Student: The target is V-type proton ATPase subunit E from Chlamydia trachomatis serovar L2: MADLSAQDKLKQICDALREETLKPAEEEAGSIVHNAREQAKRIVEEAKEEAQRIIRSAEETADQTLKKGEAALVQAGKRSLENLKQAVETKIFRESLGEWLDHVATDPEVSAKLVQALVQAVDAQGISGNLSAYIGKHVSARAVNEALGKEITSKLKEKGVSVGKFSGGAQLKVEERNWVLDMSSEVLLDLLTRFLQKDFREMIFQSC

The starting minibinder, 74 residues long, is: SHHGAEIERVERTPESMEISAYFPRIGGSMTARFDMNGELRMAALPYLDDGRIDSEREMEEMQRILLRVHYELQ

This is the structural model for those sequences.
Amino acid sequence: MADLSAQDKLKQICDALREETLKPAEEEAGSIVHNAREQAKRIVEEAKEEAQRIIRSAEETADQTLKKGEAALVQAGKRSLENLKQAVETKIFRESLGEWLDHVATDPEVSAKLVQALVQAVDAQGISGNLSAYIGKHVSARAVNEALGKEITSKLKEKGVSVGKFSGGAQLKVEERNWVLDMSSEVLLDLLTRFLQKDFREMIFQSC
Amino acid sequence: SHHGAEIERVERTPESMEISAYFPRIGGSMTARFDMNGELRMAALPYLDDGRIDSEREMEEMQRILLRVHYELQ
Repeated sequence: MADLSAQDKLKQICDALREETLKPAEEEAGSIVHNAREQAKRIVEEAKEEAQRIIRSAEETADQTLKKGEAALVQAGKRSLENLKQAVETKIFRESLGEWLDHVATDPEVSAKLVQALVQAVDAQGISGNLSAYIGKHVSARAVNEALGKEITSKLKEKGVSVGKFSGGAQLKVEERNWVLDMSSEVLLDLLTRFLQKDFREMIFQSC
Repeated sequence: SHHGAEIERVERTPESMEISAYFPRIGGSMTARFDMNGELRMAALPYLDDGRIDSEREMEEMQRILLRVHYELQ
């Protein structure tokens, strides 16, 4: 009877050790697994959120790049159209105006008026010196001198105009200074091209 | 720019140098040809550029500036 009571007490001690040791260990293991799973879920969710932030940032950058690219293409297109308009203006305007200027500037009456304007400008400025007037190589010096009259020709070193090496217009040289006041057809073309080009462009391309 | 001149063109030959320039402060242009000794052979002024032959002094100033440019480019 005392020996059977000793076996019951040993069983109670083992049961108490099992409850105090095994059960807390099982609960701790369960908690470790639960916490590991919750941490794994947080890691996955954080990775998903970071991936979405990266995707959104990349999409914003792509949109900005596309907008900048589109704006650059529009500006390049505008510059190219402007360059084409200027090339067309230069070619058509200069060719047409050059032909008209050469025709007009070989007229003895026009040449005389140009020489007169140059002599009068020199007089108005008080520029002194021997004046030599030149006209285009295809213009009759006799016809120009007749159109000028004595008042202008008397102011010239040669008492009349000489034929120059240019195709049309007039030049006036102040001999002592080697100054040349130039209204040759080439100079007139350049000046009128720059002066009138805006108006000509507006007539041709005003809708563009 | 060179001394207030905007050089538009320089042409060289064995005998001469021709310089074309615009002068923003004066509002004028000049094309000057110098021989190799620096002697002026021609100074052409487009009469209708800005519509003025305003003063002998301005023409002399343009000529002096281009002579200096000639020596610097030589």

Where do they meet?

Tutor: Binder strand residues A43 and L45 form backbone hydrogen bonds with the target strand at N178, V180 and D182. A binder helix covers target R177, W179 and I127, while the intervening loop reaches target L118, A121, Q125, M183 and L191. All structures and outcomes here are computed, not measured, so real binding may differ.

Student: What about Y47->P + E56->M? Binder Y47 touches target L118, A121 and M183 and bonds to D182's backbone. E56 salt-bridges target R177 and touches W179.

Tutor: Predicted binding is far weaker, with no reliable pose. Proline lacks a backbone NH and methionine lacks charge, but this trial cannot separate their effects.

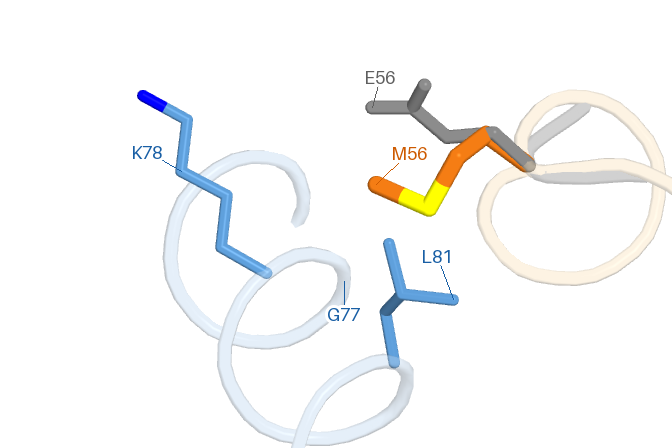
E56->M with the old binder overlaid on the new pose: old side chain gray, new one orange, and target G77, K78 and L81 blue. These views use one predicted model apiece and draw its polar contacts as dashes; only those that persist from model to model count as bonds in the text.

Student: And D54->Q + Q63->M? Binder D54 grazes target Q125, and Q63 hydrogen-bonds to target W179.

Tutor: The pair makes predicted binding much weaker and the placement uncertain. Losing Q63's hydrogen bond may matter, though either swap could be responsible.

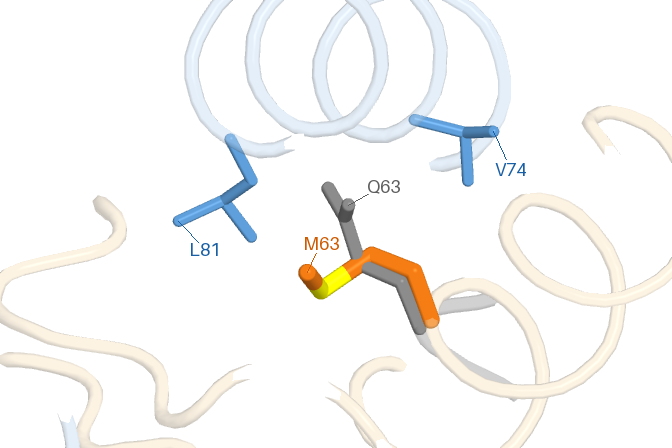
Q63->M, overlaid on the new pose, with target V74 and L81.

Student: What does Q63->A do alone at that helix position?

Tutor: Predicted binding is again far weaker, without a dependable pose. Alanine probably cannot reach target W179, and its side chain cannot hydrogen-bond.

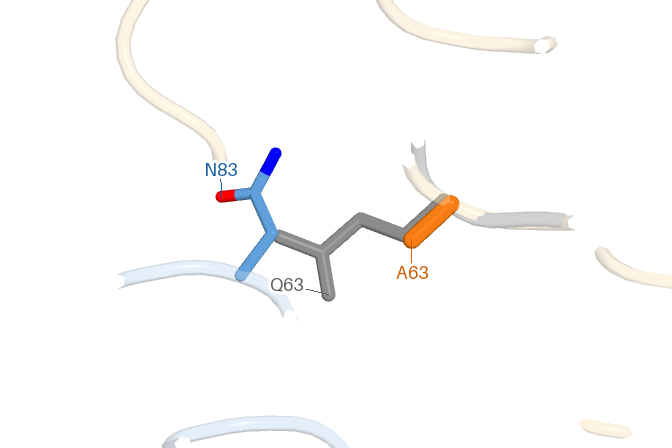
Q63->A, overlaid on the new pose, with target N83.

Student: How about M59->F + E60->V? In the binder helix, M59 rests against target I127 and W179, while E60 touches W179 and salt-bridges R177.

Tutor: Much weaker predicted binding follows, and the pose is unclear. A rigid ring may fit poorly, while valine loses the charge and tends to destabilize helices.

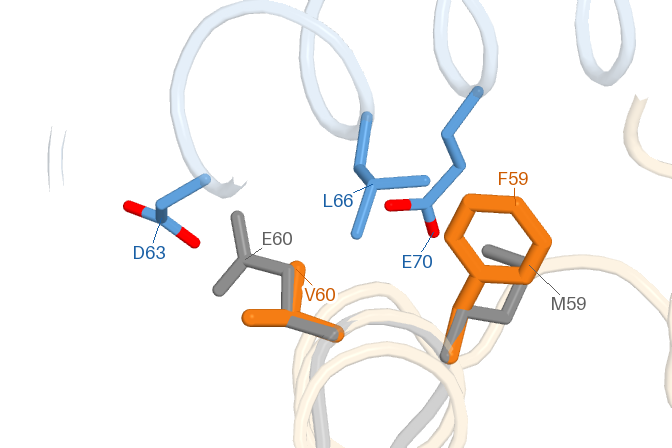
M59->F + E60->V, overlaid on the new pose, with target D63, L66 and E70.

Student: And L40->N? This binder loop residue makes a backbone hydrogen bond to target N178.

Tutor: Predicted binding becomes far weaker, with no trustworthy placement. The contacts don't explain it, since asparagine keeps the same backbone.

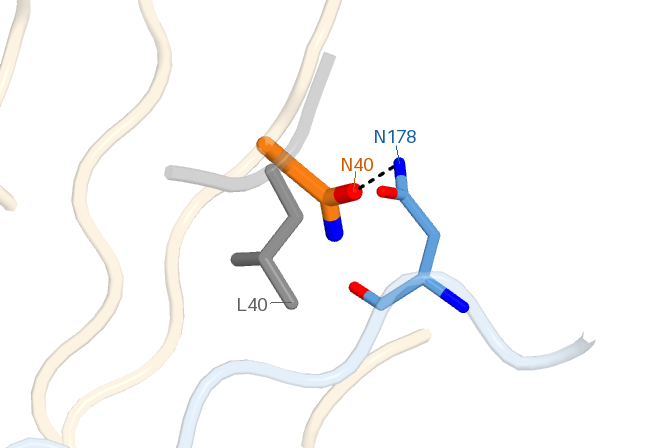
L40->N, overlaid on the new pose, with target N178.

Student: What about E56->W, where the glutamate meets target R177 and W179?

Tutor: Predicted binding is about unchanged, so the start remains the current lead. Tryptophan spreads over target V122, Q125, I127, W179 and L181, perhaps making up in packing for the lost salt bridge.

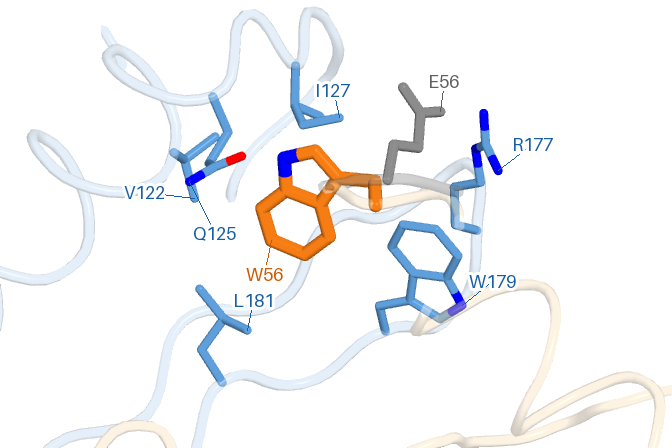
E56->W with target V122, Q125, I127, R177, W179 and L181.

Student: And M59->F alone, beside target I127 and W179?

Tutor: It gives weaker predicted binding and an uncertain pose. Flexible methionine probably suits this spot better. The drop is smaller than with the paired swap, suggesting E60->V adds its own cost there.

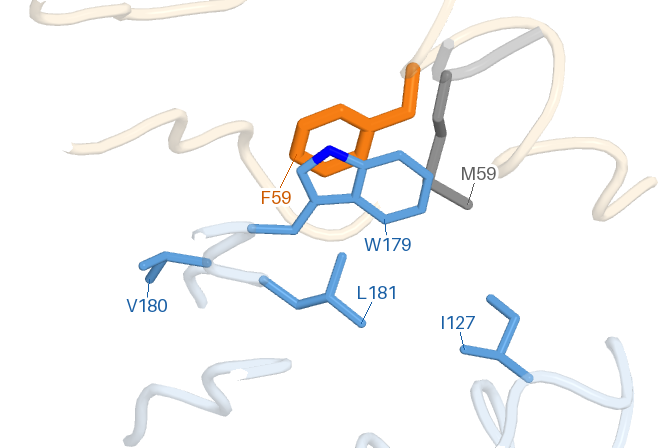
M59->F with target I127, W179, V180 and L181.

Student: What happens with L45->I? This binder strand residue pairs with target V180 and D182 and touches L181.

Tutor: Predicted binding is stronger, making this the current lead. I45 keeps those contacts and adds target W179. Isoleucine branches next to the backbone, which favors strands and may steady the pairing.

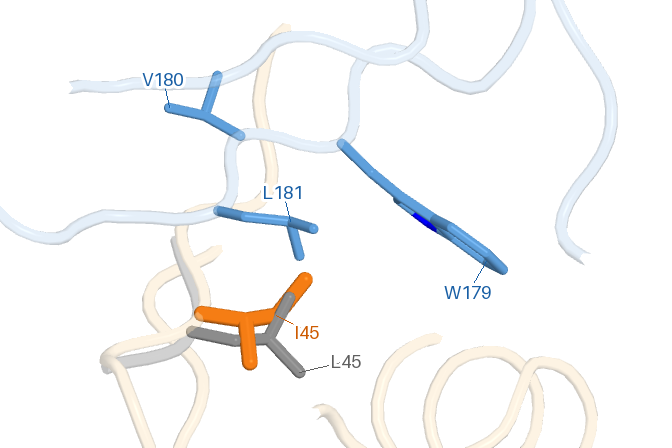
L45->I with target W179, V180 and L181.

Student: With I45 kept, how does Q63->V fare, replacing the hydrogen-bond partner of target W179?

Tutor: Slightly weaker predicted binding results. Valine only grazes W179, and binder I45 loses its packing against W179 and L181. Glutamine seems to help seat this region, though the changed background prevents ranking valine directly against alanine.

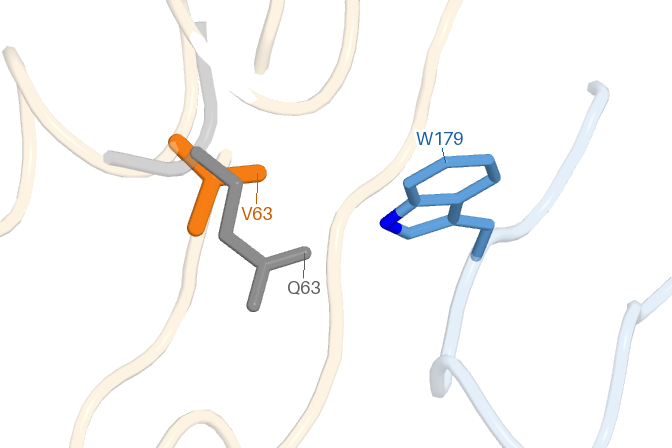
Q63->V with target W179.

Student: And Y47->R? In the current lead, this loop tyrosine touches target M183 and bonds to D182's backbone.

Tutor: Predicted binding comes out weaker. Arginine touches target L118 and M183, but the backbone bond disappears, as does binder M59's contact with target I127. A charge may suit this nonpolar patch poorly.

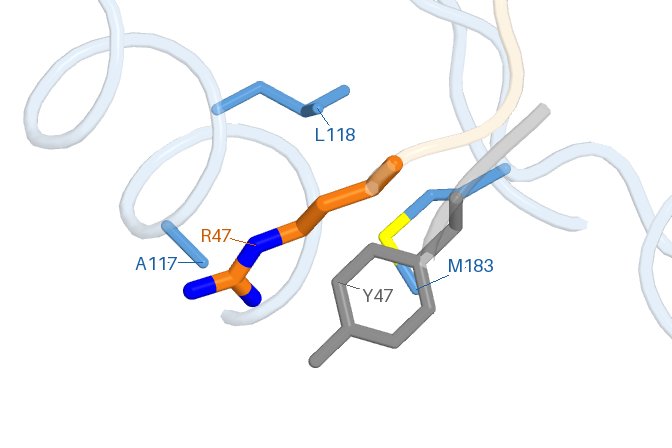
Y47->R, overlaid on the new pose, with target A117, L118 and M183.

Student: What about A44->I, where the binder strand brushes target V180?

Tutor: That leaves predicted binding far weaker and the pose unresolved. A larger side chain may crowd the strand pairing or disturb the binder's own fold.

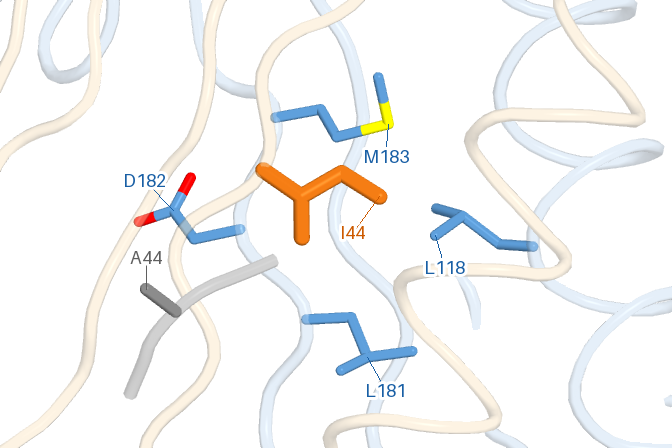
A44->I, overlaid on the new pose, with target L118, L181, D182 and M183.

Student: And D49->F? This binder loop aspartate has no consistent target contact.

Tutor: Predicted binding gets stronger, so F49 joins I45 in the current lead. Phenylalanine has no consistent partner here either, leaving the gain unexplained by contacts. Removing a charge near a nonpolar surface might help.

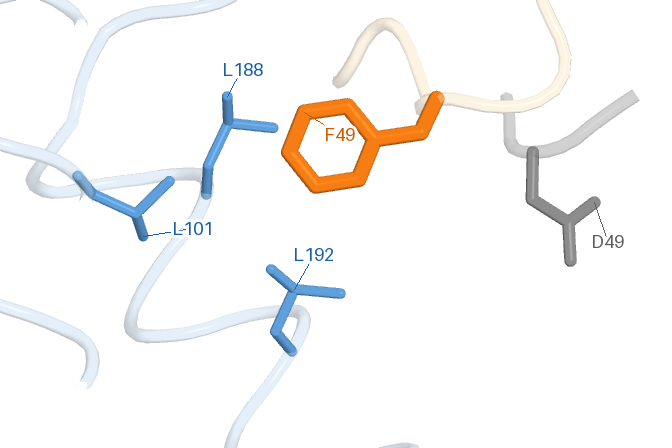
D49->F, overlaid on the new pose, with target L101, L188 and L192.

Student: How about E60->M? The glutamate lies against target W179 and salt-bridges R177.

Tutor: There is little change in predicted binding, and E60 stays. Methionine retains W179, while binder P46, F49 and I53 gain target V187, F195 and V122, respectively. The salt bridge seems dispensable if a long side chain preserves the packing.

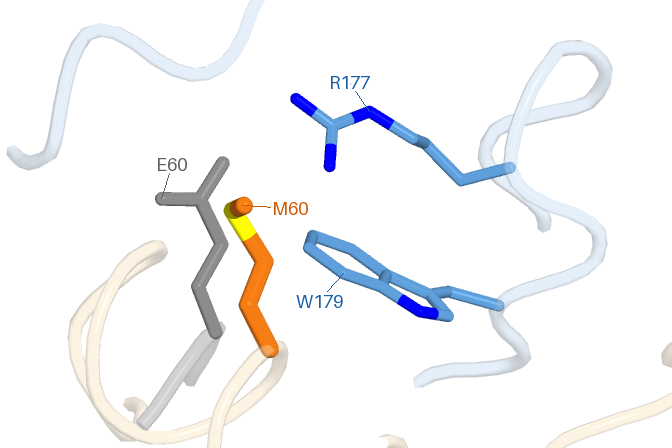
E60->M with target R177 and W179.

Student: And Y47->P + S55->T? Binder Y47 now touches target L118, A121 and M183 and bonds to D182, while loop residue S55 skims target Q125.

Tutor: Predicted binding is far stronger, and both swaps enter the current lead. P47 nestles against target M183 and L191, while T55 still only skims Q125. Binder I53 trades Q125 for L118, and binder D54 and E56 gain backbone hydrogen bonds to Q125. The loop may settle into a better shape, but neither swap is isolated. Proline also appears in the much weaker Y47->P + E56->M prediction, so context probably matters.

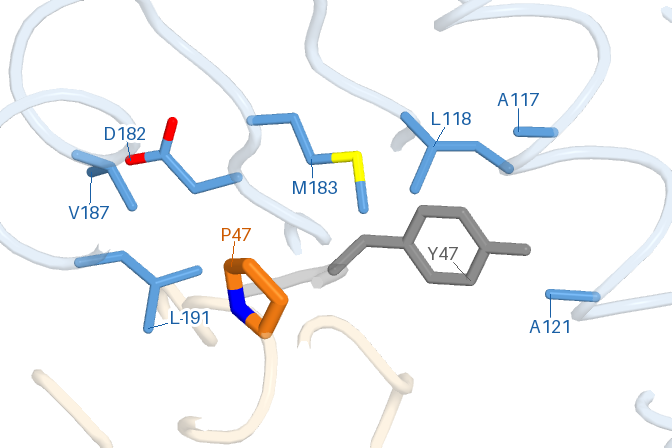
Y47->P with target L118, A121, D182, M183, V187 and L191.

Student: Which design ranks highest overall?

Tutor: The one carrying L45->I + Y47->P + D49->F + S55->T, with a confidently modelled interface and far stronger predicted binding than the start: SHHGAEIERVERTPESMEISAYFPRIGGSMTARFDMNGELRMAAIPPLFDGRIDTEREMEEMQRILLRVHYELQ

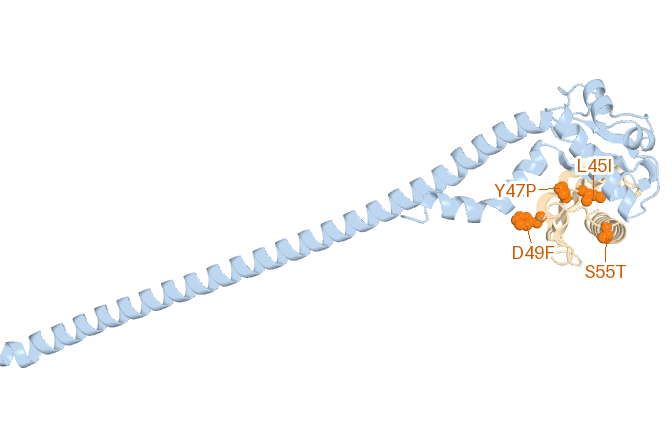
The final complex, target pale blue and binder pale orange, with side chains that differ from the start as orange spheres.

Student: What does this target want from a binder?

Tutor: The predictions favor a binder strand paired with target N178, V180 and D182 through A43 and I45, with a small residue at 44 and isoleucine reaching target W179 and L181.

In the binder loop, they favor nonpolar side chains. In the final model, P47 covers target M183 and L191, F49 meets L191, R194 and F195, and I53 meets L118, A121 and L181, while backbone hydrogen bonds hold Q125.

Around target W179, they favor flexible M59 and hydrogen-bonding Q63 on the binder helix. Binder E56 and E60 pair with target R177, although tryptophan at 56 or methionine at 60 does about as well. They disfavor asparagine at 40, isoleucine at 44, arginine at 47, phenylalanine at 59 and short nonpolar side chains at 63.